The target is a bacterial SAM-dependent methyltransferase, or possibly one domain of it.

Target sequence: MLKEKKIIGGGYRLNFKCPCCGSLDRDRLIYLYLLYKTELFNKSVKLLHVAPEISLSKKFQACKNLDYLTADLYNPSVMVKMDIANIQYPDTLFDVIICNHVLEHVVDDRKAMSELYRILKWGGWAILQVPLSLQLHETYEDQNITTPRERERVFGQNDHVRIYAKDYRHRLEKVGFKVEEFNWNSDERFGRLKNQFGLNKEEYIYFVSKLPTTQSF

Starting binder: MRSRLSRREIRELVARLFSALEEDEDEDMREGYRRAREAVESGNFTEDDVEAIFLWFLISADFNAPKNEDGELVLYDEDGNRLFTLRELREAL

Predicted complex (target, then binder):
């Protein structure tokens, strides 16, 4: 199923886990992007990290410039319990949100995307990675597939409720995000590193931002 | 007060990092390690090679690099011991 549909960032892939530090290839990609392409480590930032990857969380906890908040629906080790379809925080609170590999588990992902957009400050941004099919043109969902066994058969994991496709960009845009798809494999900076970090050549970073739509005040 | 590591001490850390990475079963990690090790041993390295070594410490060894007062990334080990900056690594190699 996953291989047949060319799911990028899913559970089946080469170069999955670094035995020295335990970081995943997708975690290394996100960290390098944040380091090279953003000012996250240079500015005073209020950061929300949903379902925090251990390797990334360690980096963020070490940063004095970050007002760092971790959240998860079920994991008791995080700072707050959070359902991203109904976020308990007010509008325009966070400068940056990192929420990777969560939306494919959320039944109402449009509501979740709207909530992430709502709590993001104007001029704020987020990284929203999901497993994504290169074969499908439209995200596949079927509300009649509800059991873990059916979900494993159809979506590839017993707790996934969809397979995202090329229209993922448009789903994010519909809730108000400006979407930038970053191709590390064609980037000059990343090219100089000769893929020494085992990155997946087909995985793009989904960088999204909340920008003003008018200039009239 | 923590003092800067000497050139010899930095080169020893680089050698130990590459020895630990040699135990890695991941083909891409081993190839990256081999390229970086060859560059260090031959003295034939670029600024990009120095940066790659610094990032190997930061990413693969799970070290941290908060900024100092001058805005430089300063590498610290897991126990919080100061190691070096990118500039200090360059000077040591």
């Amino acid at each position: 199923m996953l291989k047949e549909k060319k799911i990028i960032g899913g559970g089946y892939r080469l170069n999955f886990k670094c035995p020295c530090c335990g970081s995943l290839d997708r975690d290394r990609l996100i960290y390098l992007y944040l380091l090279y392409k953003t000012e996250l480590f240079n500015k005073s930032v209020k950061l929300l990290h949903v379902a925090p990857e251990i390797s990334l969380s360690k980096k963020f906890q070490a940063c004095k410039n970050l007002d760092y908040l971790t959240a998860d629906l079920y994991n008791p080790s995080v700072m707050v319990k959070m359902d991203i379809a109904n976020i308990q925080y007010p509008d325009t609170l966070f400068d940056v949100i990192i929420c990777n590999h969560v939306l494919e588990h959320v039944v109402d992902d449009r509501k979740a995307m709207s909530e992430l957009y709502r709590i993001l400050k104007w001029g704020g941004w987020a990284i929203l990675q999901v497993p994504l099919s290169l074969q499908l043109h439209e995200t596949y969902e079927d509300q009649n597939i509800t059991t873990p066994r059916e979900r494993e058969r159809v979506f590839g994991q017993n707790d996934h409720v969809r397979i995202y496709a090329k229209d993922y960009r448009h789903r994010l845009e519909k809730v108000g995000f400006k979407v930038e798809e970053f191709n590390w494999n064609s980037d000059e900076r990343f090219g100089r590193l000769k893929n020494q970090f085992g990155l997946n050549k087909e995985e793009y970073i989904y960088f999204v931002s909340k920008l003003p739509t008018t200039q009239s005040f | 007060m923590r003092s800067r590591l000497s050139r010899r001490e930095i080169r020893e850390l680089v050698a130990r990092l590459f020895s630990a990475l040699e135990e890695d079963e991941d083909e891409d990690m081993r190839e990256g390690y081999r390229r970086a090790r060859e560059a260090v041993e031959s003295g034939n390295f670029t600024e990009d090679d120095v940066e790659a070594i610094f990032l190997w410490f930061l990413i693969s060894a799970d070290f941290n690099a908060p900024k100092n007062e001058d805005g430089e990334l300063v590498l610290y080990d897991e126990d919080g011991n100061r190691l070096f900056t990118l500039r200090e690594l360059r000077e040591a190699l």

All structures described here, and every gain, loss or tie in binding, were estimated by computation rather than measured.

The first design swapped two residues in the binder's third helix, E51S and L55D, and was expected to be a weaker binder than the start. Glu51 had made a hydrogen bond to target Tyr36 and a salt bridge to Arg189, while Leu55 lay against the target's Leu32, Leu193 and Phe197. The variant could not be placed reliably. Serine was probably too short to replace the glutamate, and aspartate would have put a charge into a hydrophobic patch.

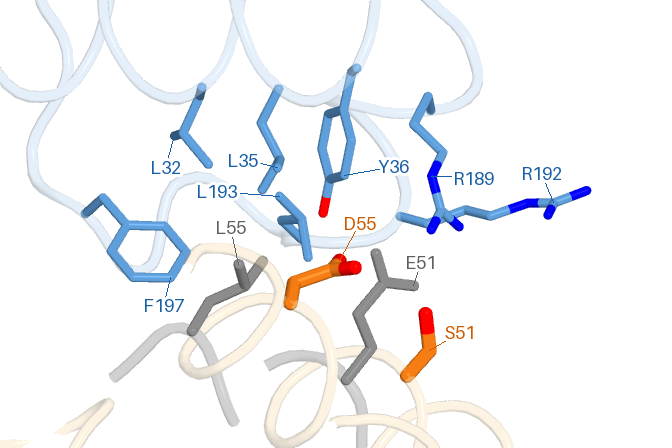
L55D and E51S overlaid on the earlier pose near target Leu32, Tyr36, Arg189 and Phe197, with old side chains gray, new ones orange and target residues blue. Dashes in these pictures mark polar contacts in a single prediction; some don't hold up in repeat predictions, and the text doesn't count them.

D26L, R35Y and D62Y together lowered the predicted affinity. Binder Asp26 had touched target Asn15, and Asp62 had formed salt bridges with target Lys58 and Lys59; the binder's Arg35 had no stable partner. No dependable pose emerged, perhaps because tyrosine could not balance the lysines' charge.

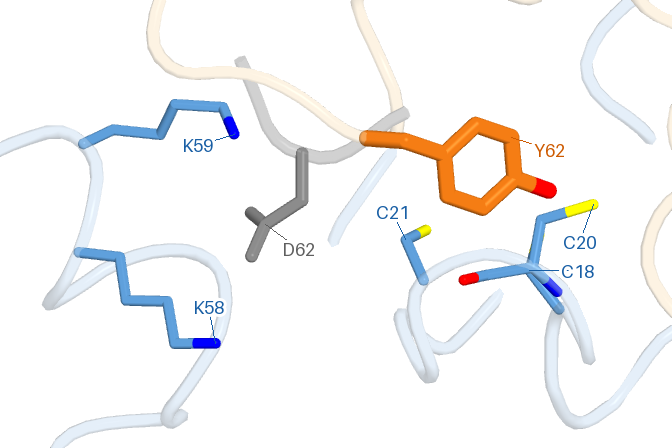
D62Y overlaid on the earlier pose, with target Cys20, Cys21, Lys58 and Lys59.

With F63Y and P66A, the design was expected to be a stronger binder and became the running best. Binder loop residue 63 kept its backbone hydrogen bond to target Lys59, and residue 66, in the first strand, went from grazing target Ala62 to grazing Phe41 and Asn42. The pose shifted, giving binder Glu51 a salt bridge to target Arg192 but costing its hydrogen bond to Tyr36. The new side chains' own contacts did not explain the gain.

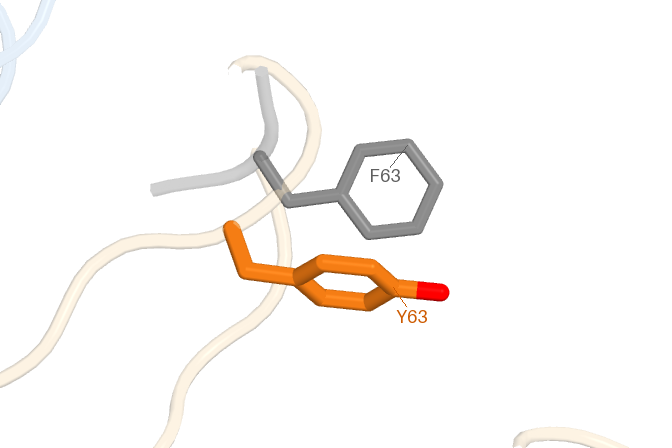
F63Y, with no target residue close enough to be drawn.

Weaker binding than the running best was predicted for E27D, D48E and L73G. Binder Asp48 had paired with target Arg192, and Leu73, in the second strand, had rested on target Leu35 and Tyr36; Glu27 had no lasting contact. The new pose was uncertain. Glycine removed a hydrophobic side chain and may have loosened the strand, though the longer acid at 48 could also have fitted poorly.

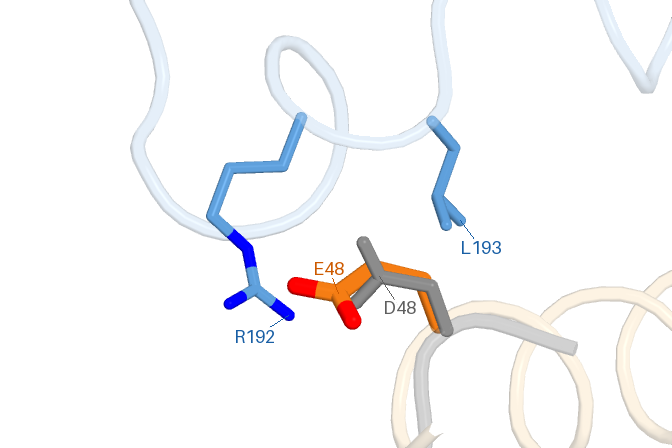
D48E overlaid on the earlier pose, beside target Arg192 and Leu193.

The design carrying L73Q and E78N was expected to be a weaker binder. Binder Gln73 only brushed target Leu35 and no longer packed on Tyr36, while Asn78 gave up the glutamate's salt bridge to target Lys58. Both designs that replaced Leu73 thus suggested a need for a hydrophobic side chain there, although neither tested it alone.

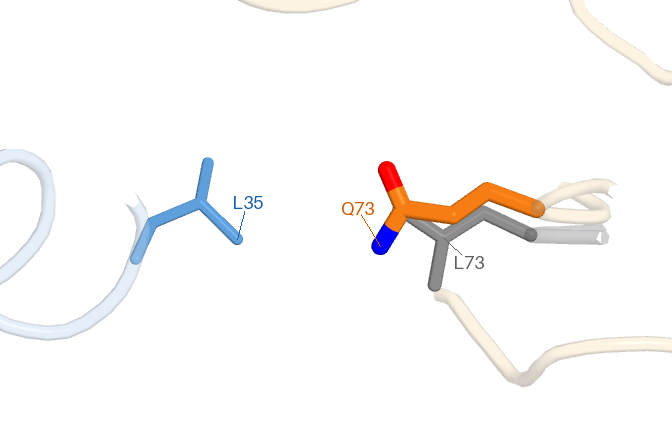
L73Q beside target Leu35, with the old binder overlaid on the new pose.

D24K with Y63D brought a large drop in predicted affinity. Binder Asp24 had sat against target Pro19, and Tyr63 had bonded to target Lys59 through its backbone. The variant had no trustworthy pose, so the contacts could not show whether the charge reversal or the lost ring mattered more.

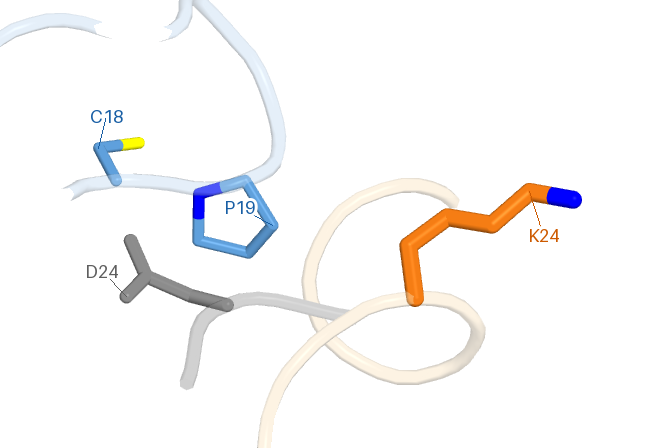
D24K overlaid on the earlier pose, near target Cys18 and Pro19.

M29Y and L58A gave a design expected to bind more strongly, and both swaps entered the running best. In the binder's second helix, Met29 had touched target Phe197 and Gly198; Tyr29 packed against Cys18, Arg28 and Phe197 and hydrogen-bonded to Arg28. Binder Ala58 shed the leucine's contacts with target Leu32, Leu35 and Tyr36 but kept the backbone bond to Lys59. The smaller residue may have let the third helix settle, since binder Leu55 regained target Leu32 and Glu51 regained its bond to Tyr36.

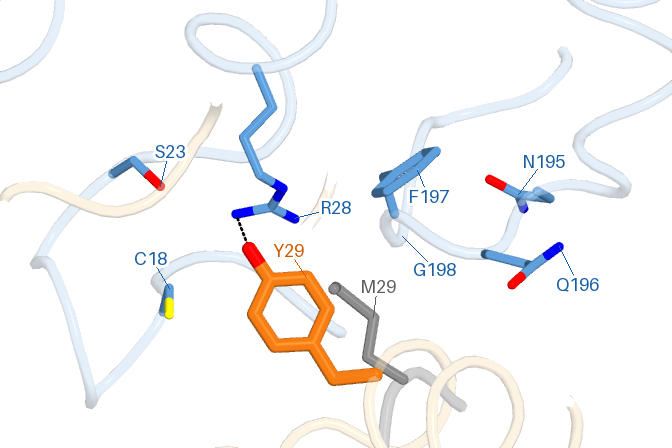
M29Y among target Cys18, Arg28, Phe197 and Gly198.

Predicted binding stayed about level after W56F and A61M, so neither was kept. Binder Phe56 covered target Gln196 and Phe197 as tryptophan had, suggesting that a smaller ring could serve. Met61 made no stable contact where alanine had skimmed target Cys21.

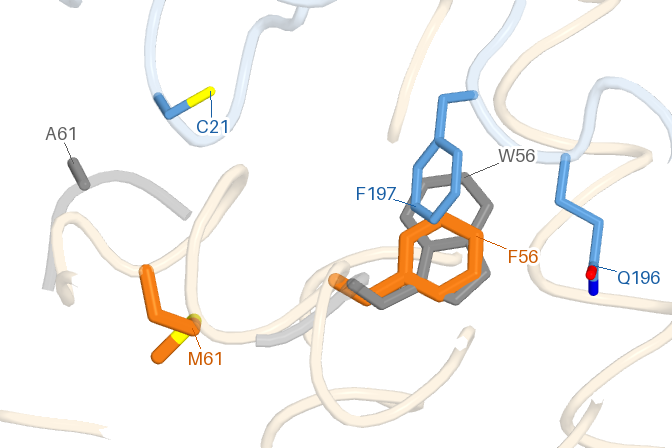
W56F and A61M, with target Cys21, Gln196 and Phe197.

The design with E23M, E27D and E78R was expected to be a stronger binder and took over as the running best. None of these binder glutamates had a steady partner by then. Met23 found none either, Asp27 lightly touched target Asn15 and Pro19, and Arg78 grazed Ala62. Elsewhere, binder Asn64 gained a hydrogen bond to target Tyr31. Such small changes left the improvement largely unexplained.

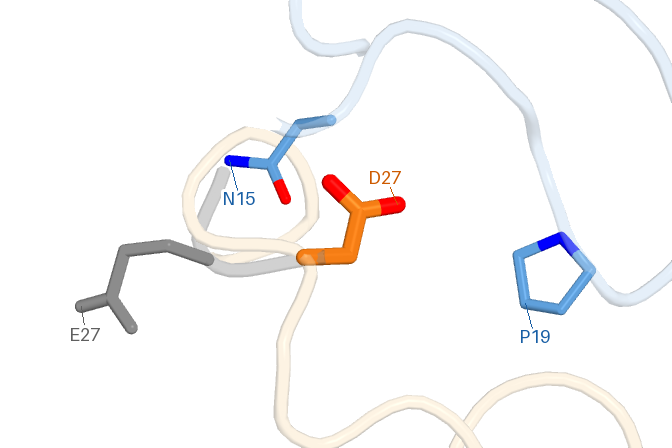
E27D near target Asn15 and Pro19.

For A20S and L55Q, the prediction was weaker binding. Binder residue 20 only skimmed target Cys20 in either form. Gln55 hydrogen-bonded to target Tyr36 and Gln196 but lost the leucine's contact with Leu193. The new bonds apparently did not repay the cost of burying a polar amide among hydrophobic residues.

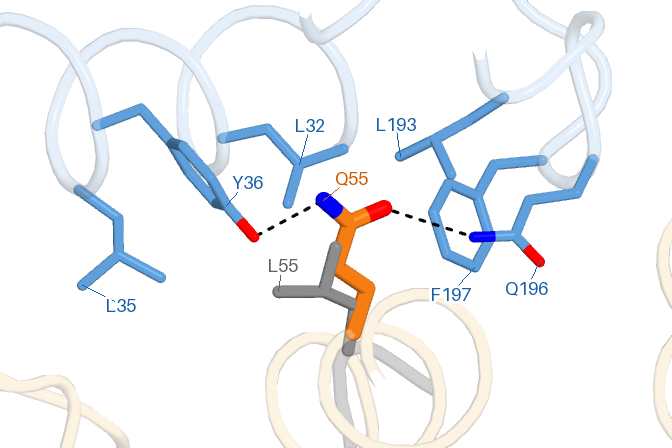
L55Q among target Leu32, Tyr36, Leu193, Gln196 and Phe197.

Combining D24V, Y29L and A66M also reduced the expected affinity. Binder Val24 packed more fully on target Pro19, and Met66 on target Phe41 and Cys63. Leu29 lay against target Arg28, Phe197 and Gly198, whereas tyrosine in the running best had touched Asn15 and Gly198. The added packing did not explain the decline, though losing the aromatic ring may have contributed.

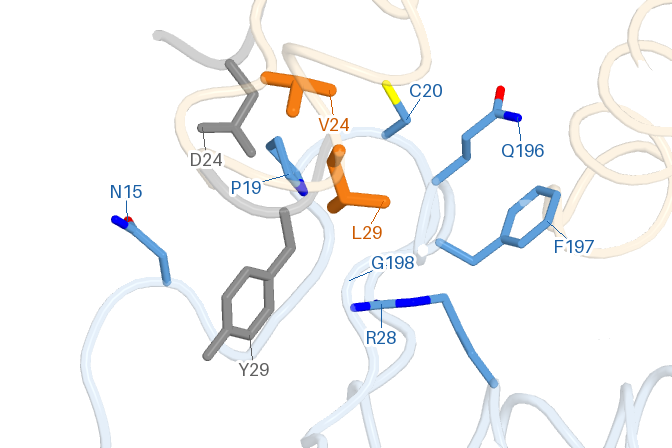
Y29L and D24V, with target Asn15, Pro19, Arg28, Phe197 and Gly198.

Pairing L55Q with A58R produced a design expected to be a much weaker binder. Binder Ala58 had fitted against target Tyr31 while bonding to Lys59 through its backbone, and the variant could not be positioned with confidence. L55Q had cost less alongside A20S, so the long, positive arginine probably added to the damage through crowding or repulsion from target Lys59.

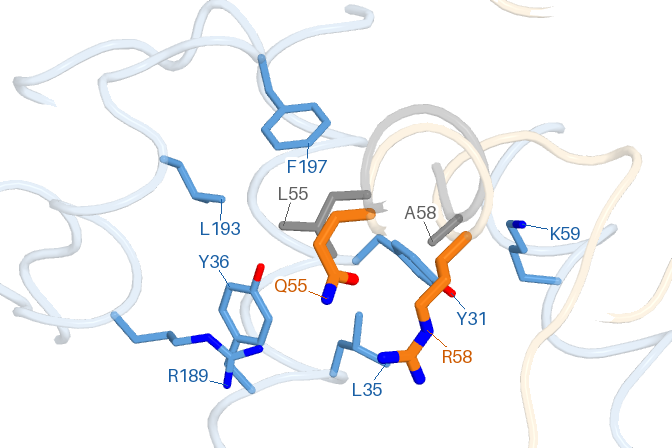
L55Q and A58R overlaid on the earlier pose, with target Tyr31, Leu35, Tyr36, Lys59 and Phe197.

R30M, L55M and R78F left the design a weaker binder in the prediction. Binder Met30 lost the arginine's faint contacts with target Cys18, Cys20 and Gln196, while Phe78 settled on target Lys58 and Ala62. Met55 stayed in the hydrophobic patch but traded target Leu193 for Leu35. Like glutamine, it missed Leu193, hinting that leucine's branched shape mattered.

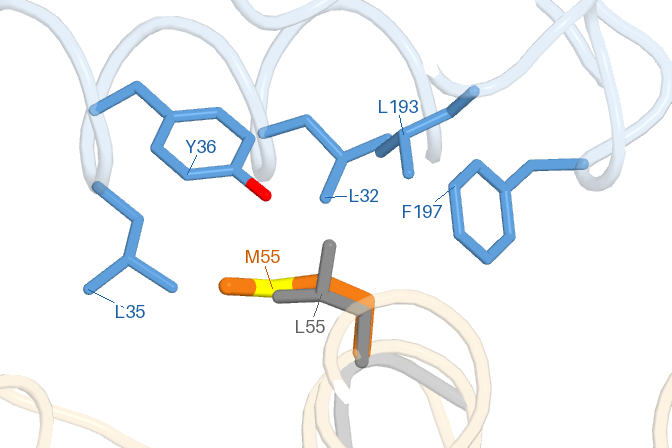
L55M among target Leu32, Leu35, Tyr36, Leu193 and Phe197.

The design with F54L, S60E and K67F was expected to be a stronger binder, and all three swaps joined the running best. Binder Phe67 kept the lysine's backbone hydrogen bond to target Asn42 and added packing on Leu35, Tyr36 and Arg189, a largely nonpolar surface suited to a ring. Binder residue 54 stayed off the interface, and Glu60 exchanged a backbone bond to target Lys59 for slight contact with Cys18, Cys20 and Cys21. Binder Asp62 also regained a salt bridge to target Lys58. Phe67 was a plausible contributor but was not tested alone.

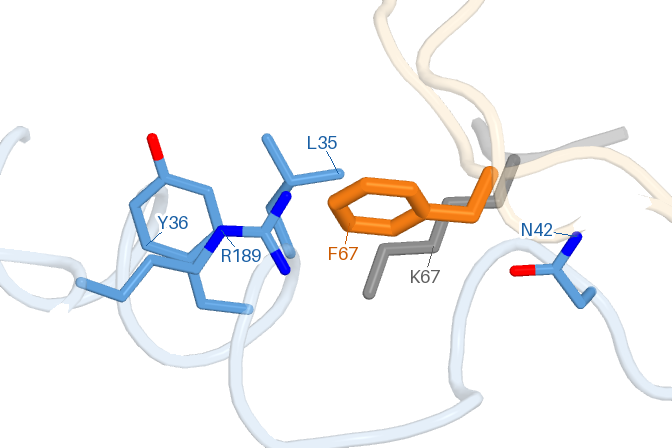
K67F with target Leu35, Tyr36, Asn42 and Arg189.

Expected affinity fell sharply with A58F and D79L. Binder Phe58 reached beyond target Tyr31 to Leu35, Phe41 and Lys59, but neighbouring binder Ala65 lost its backbone bond to Tyr31. Leu79 also lost the backbone bond that Asp79 had made to target Lys64. The ring may have wedged the surfaces apart, consistent with the results for leucine and arginine at 58.

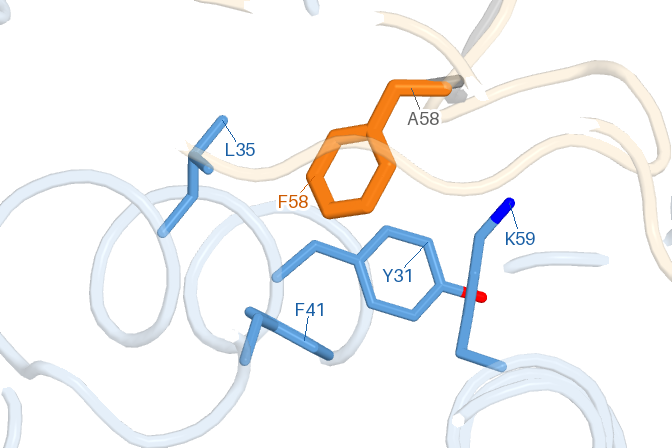
A58F among target Tyr31, Leu35, Phe41 and Lys59.

R4S and Y33Q made little difference to predicted binding and were not carried forward. Neither binder position had held a stable contact, and afterwards Gln33 merely brushed target Gln196 and Phe197.

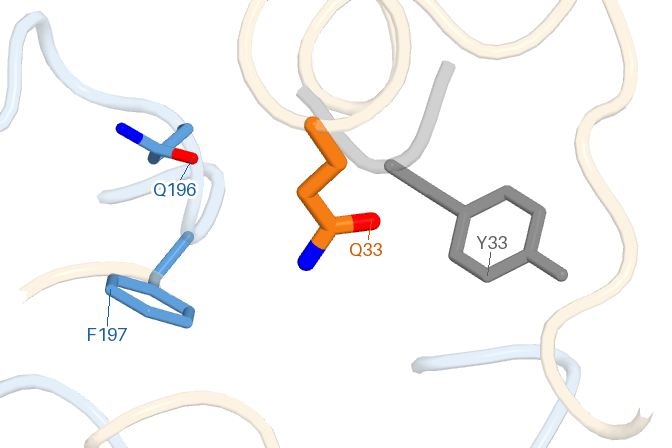
Y33Q near target Gln196 and Phe197.

The best design overall carried E23M, E27D, M29Y, F54L, L58A, S60E, F63Y, P66A, K67F and E78R. It had a confidently modelled interface and was expected to be a much stronger binder than the start.

Final binder: MRSRLSRREIRELVARLFSALEMDEDDDYREGYRRAREAVESGNFTEDDVEAILLWFAIEADYNAAFNEDGELVLYDRDGNRLFTLRELREAL

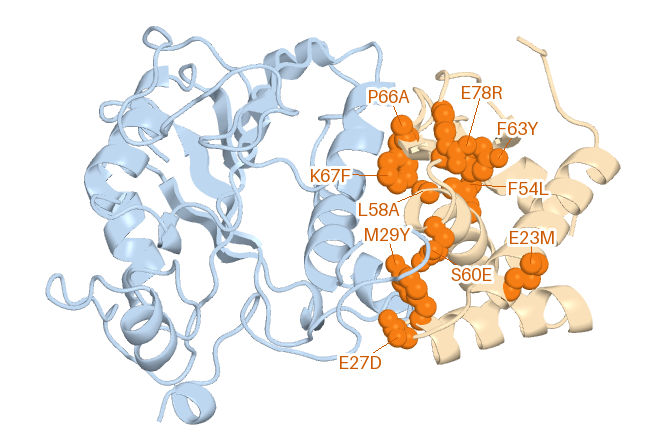
The final complex, with the target pale blue, the binder pale orange and side chains that differ from the start as orange spheres.

Since swaps always came in groups, the preferences of single positions remained inferences. The predictions favored a hydrophobic core on the binder's third helix: Leu55 against target Leu32, Leu193 and Phe197, Ile59 against Tyr31, Leu32 and Phe197, and an aromatic residue at 56 over Phe197. A small side chain suited binder position 58, beside target Tyr31. Around that core, they favored binder Tyr29 against target Cys18, Arg28 and Phe197, Phe67 on Leu35 and Tyr36, and Leu73 on Leu35.

At the rim, the favored design kept binder acids Asp48, Glu51 and Asp62 facing target Arg192, Arg189 and Lys58, along with backbone hydrogen bonds to target Tyr31, Asn42, Lys59 and Lys64. The predictions went against designs that replaced binder Leu55, enlarged Ala58, stripped the hydrophobic side chain from 73 or removed the acid at 51 or 62, even when new contacts appeared.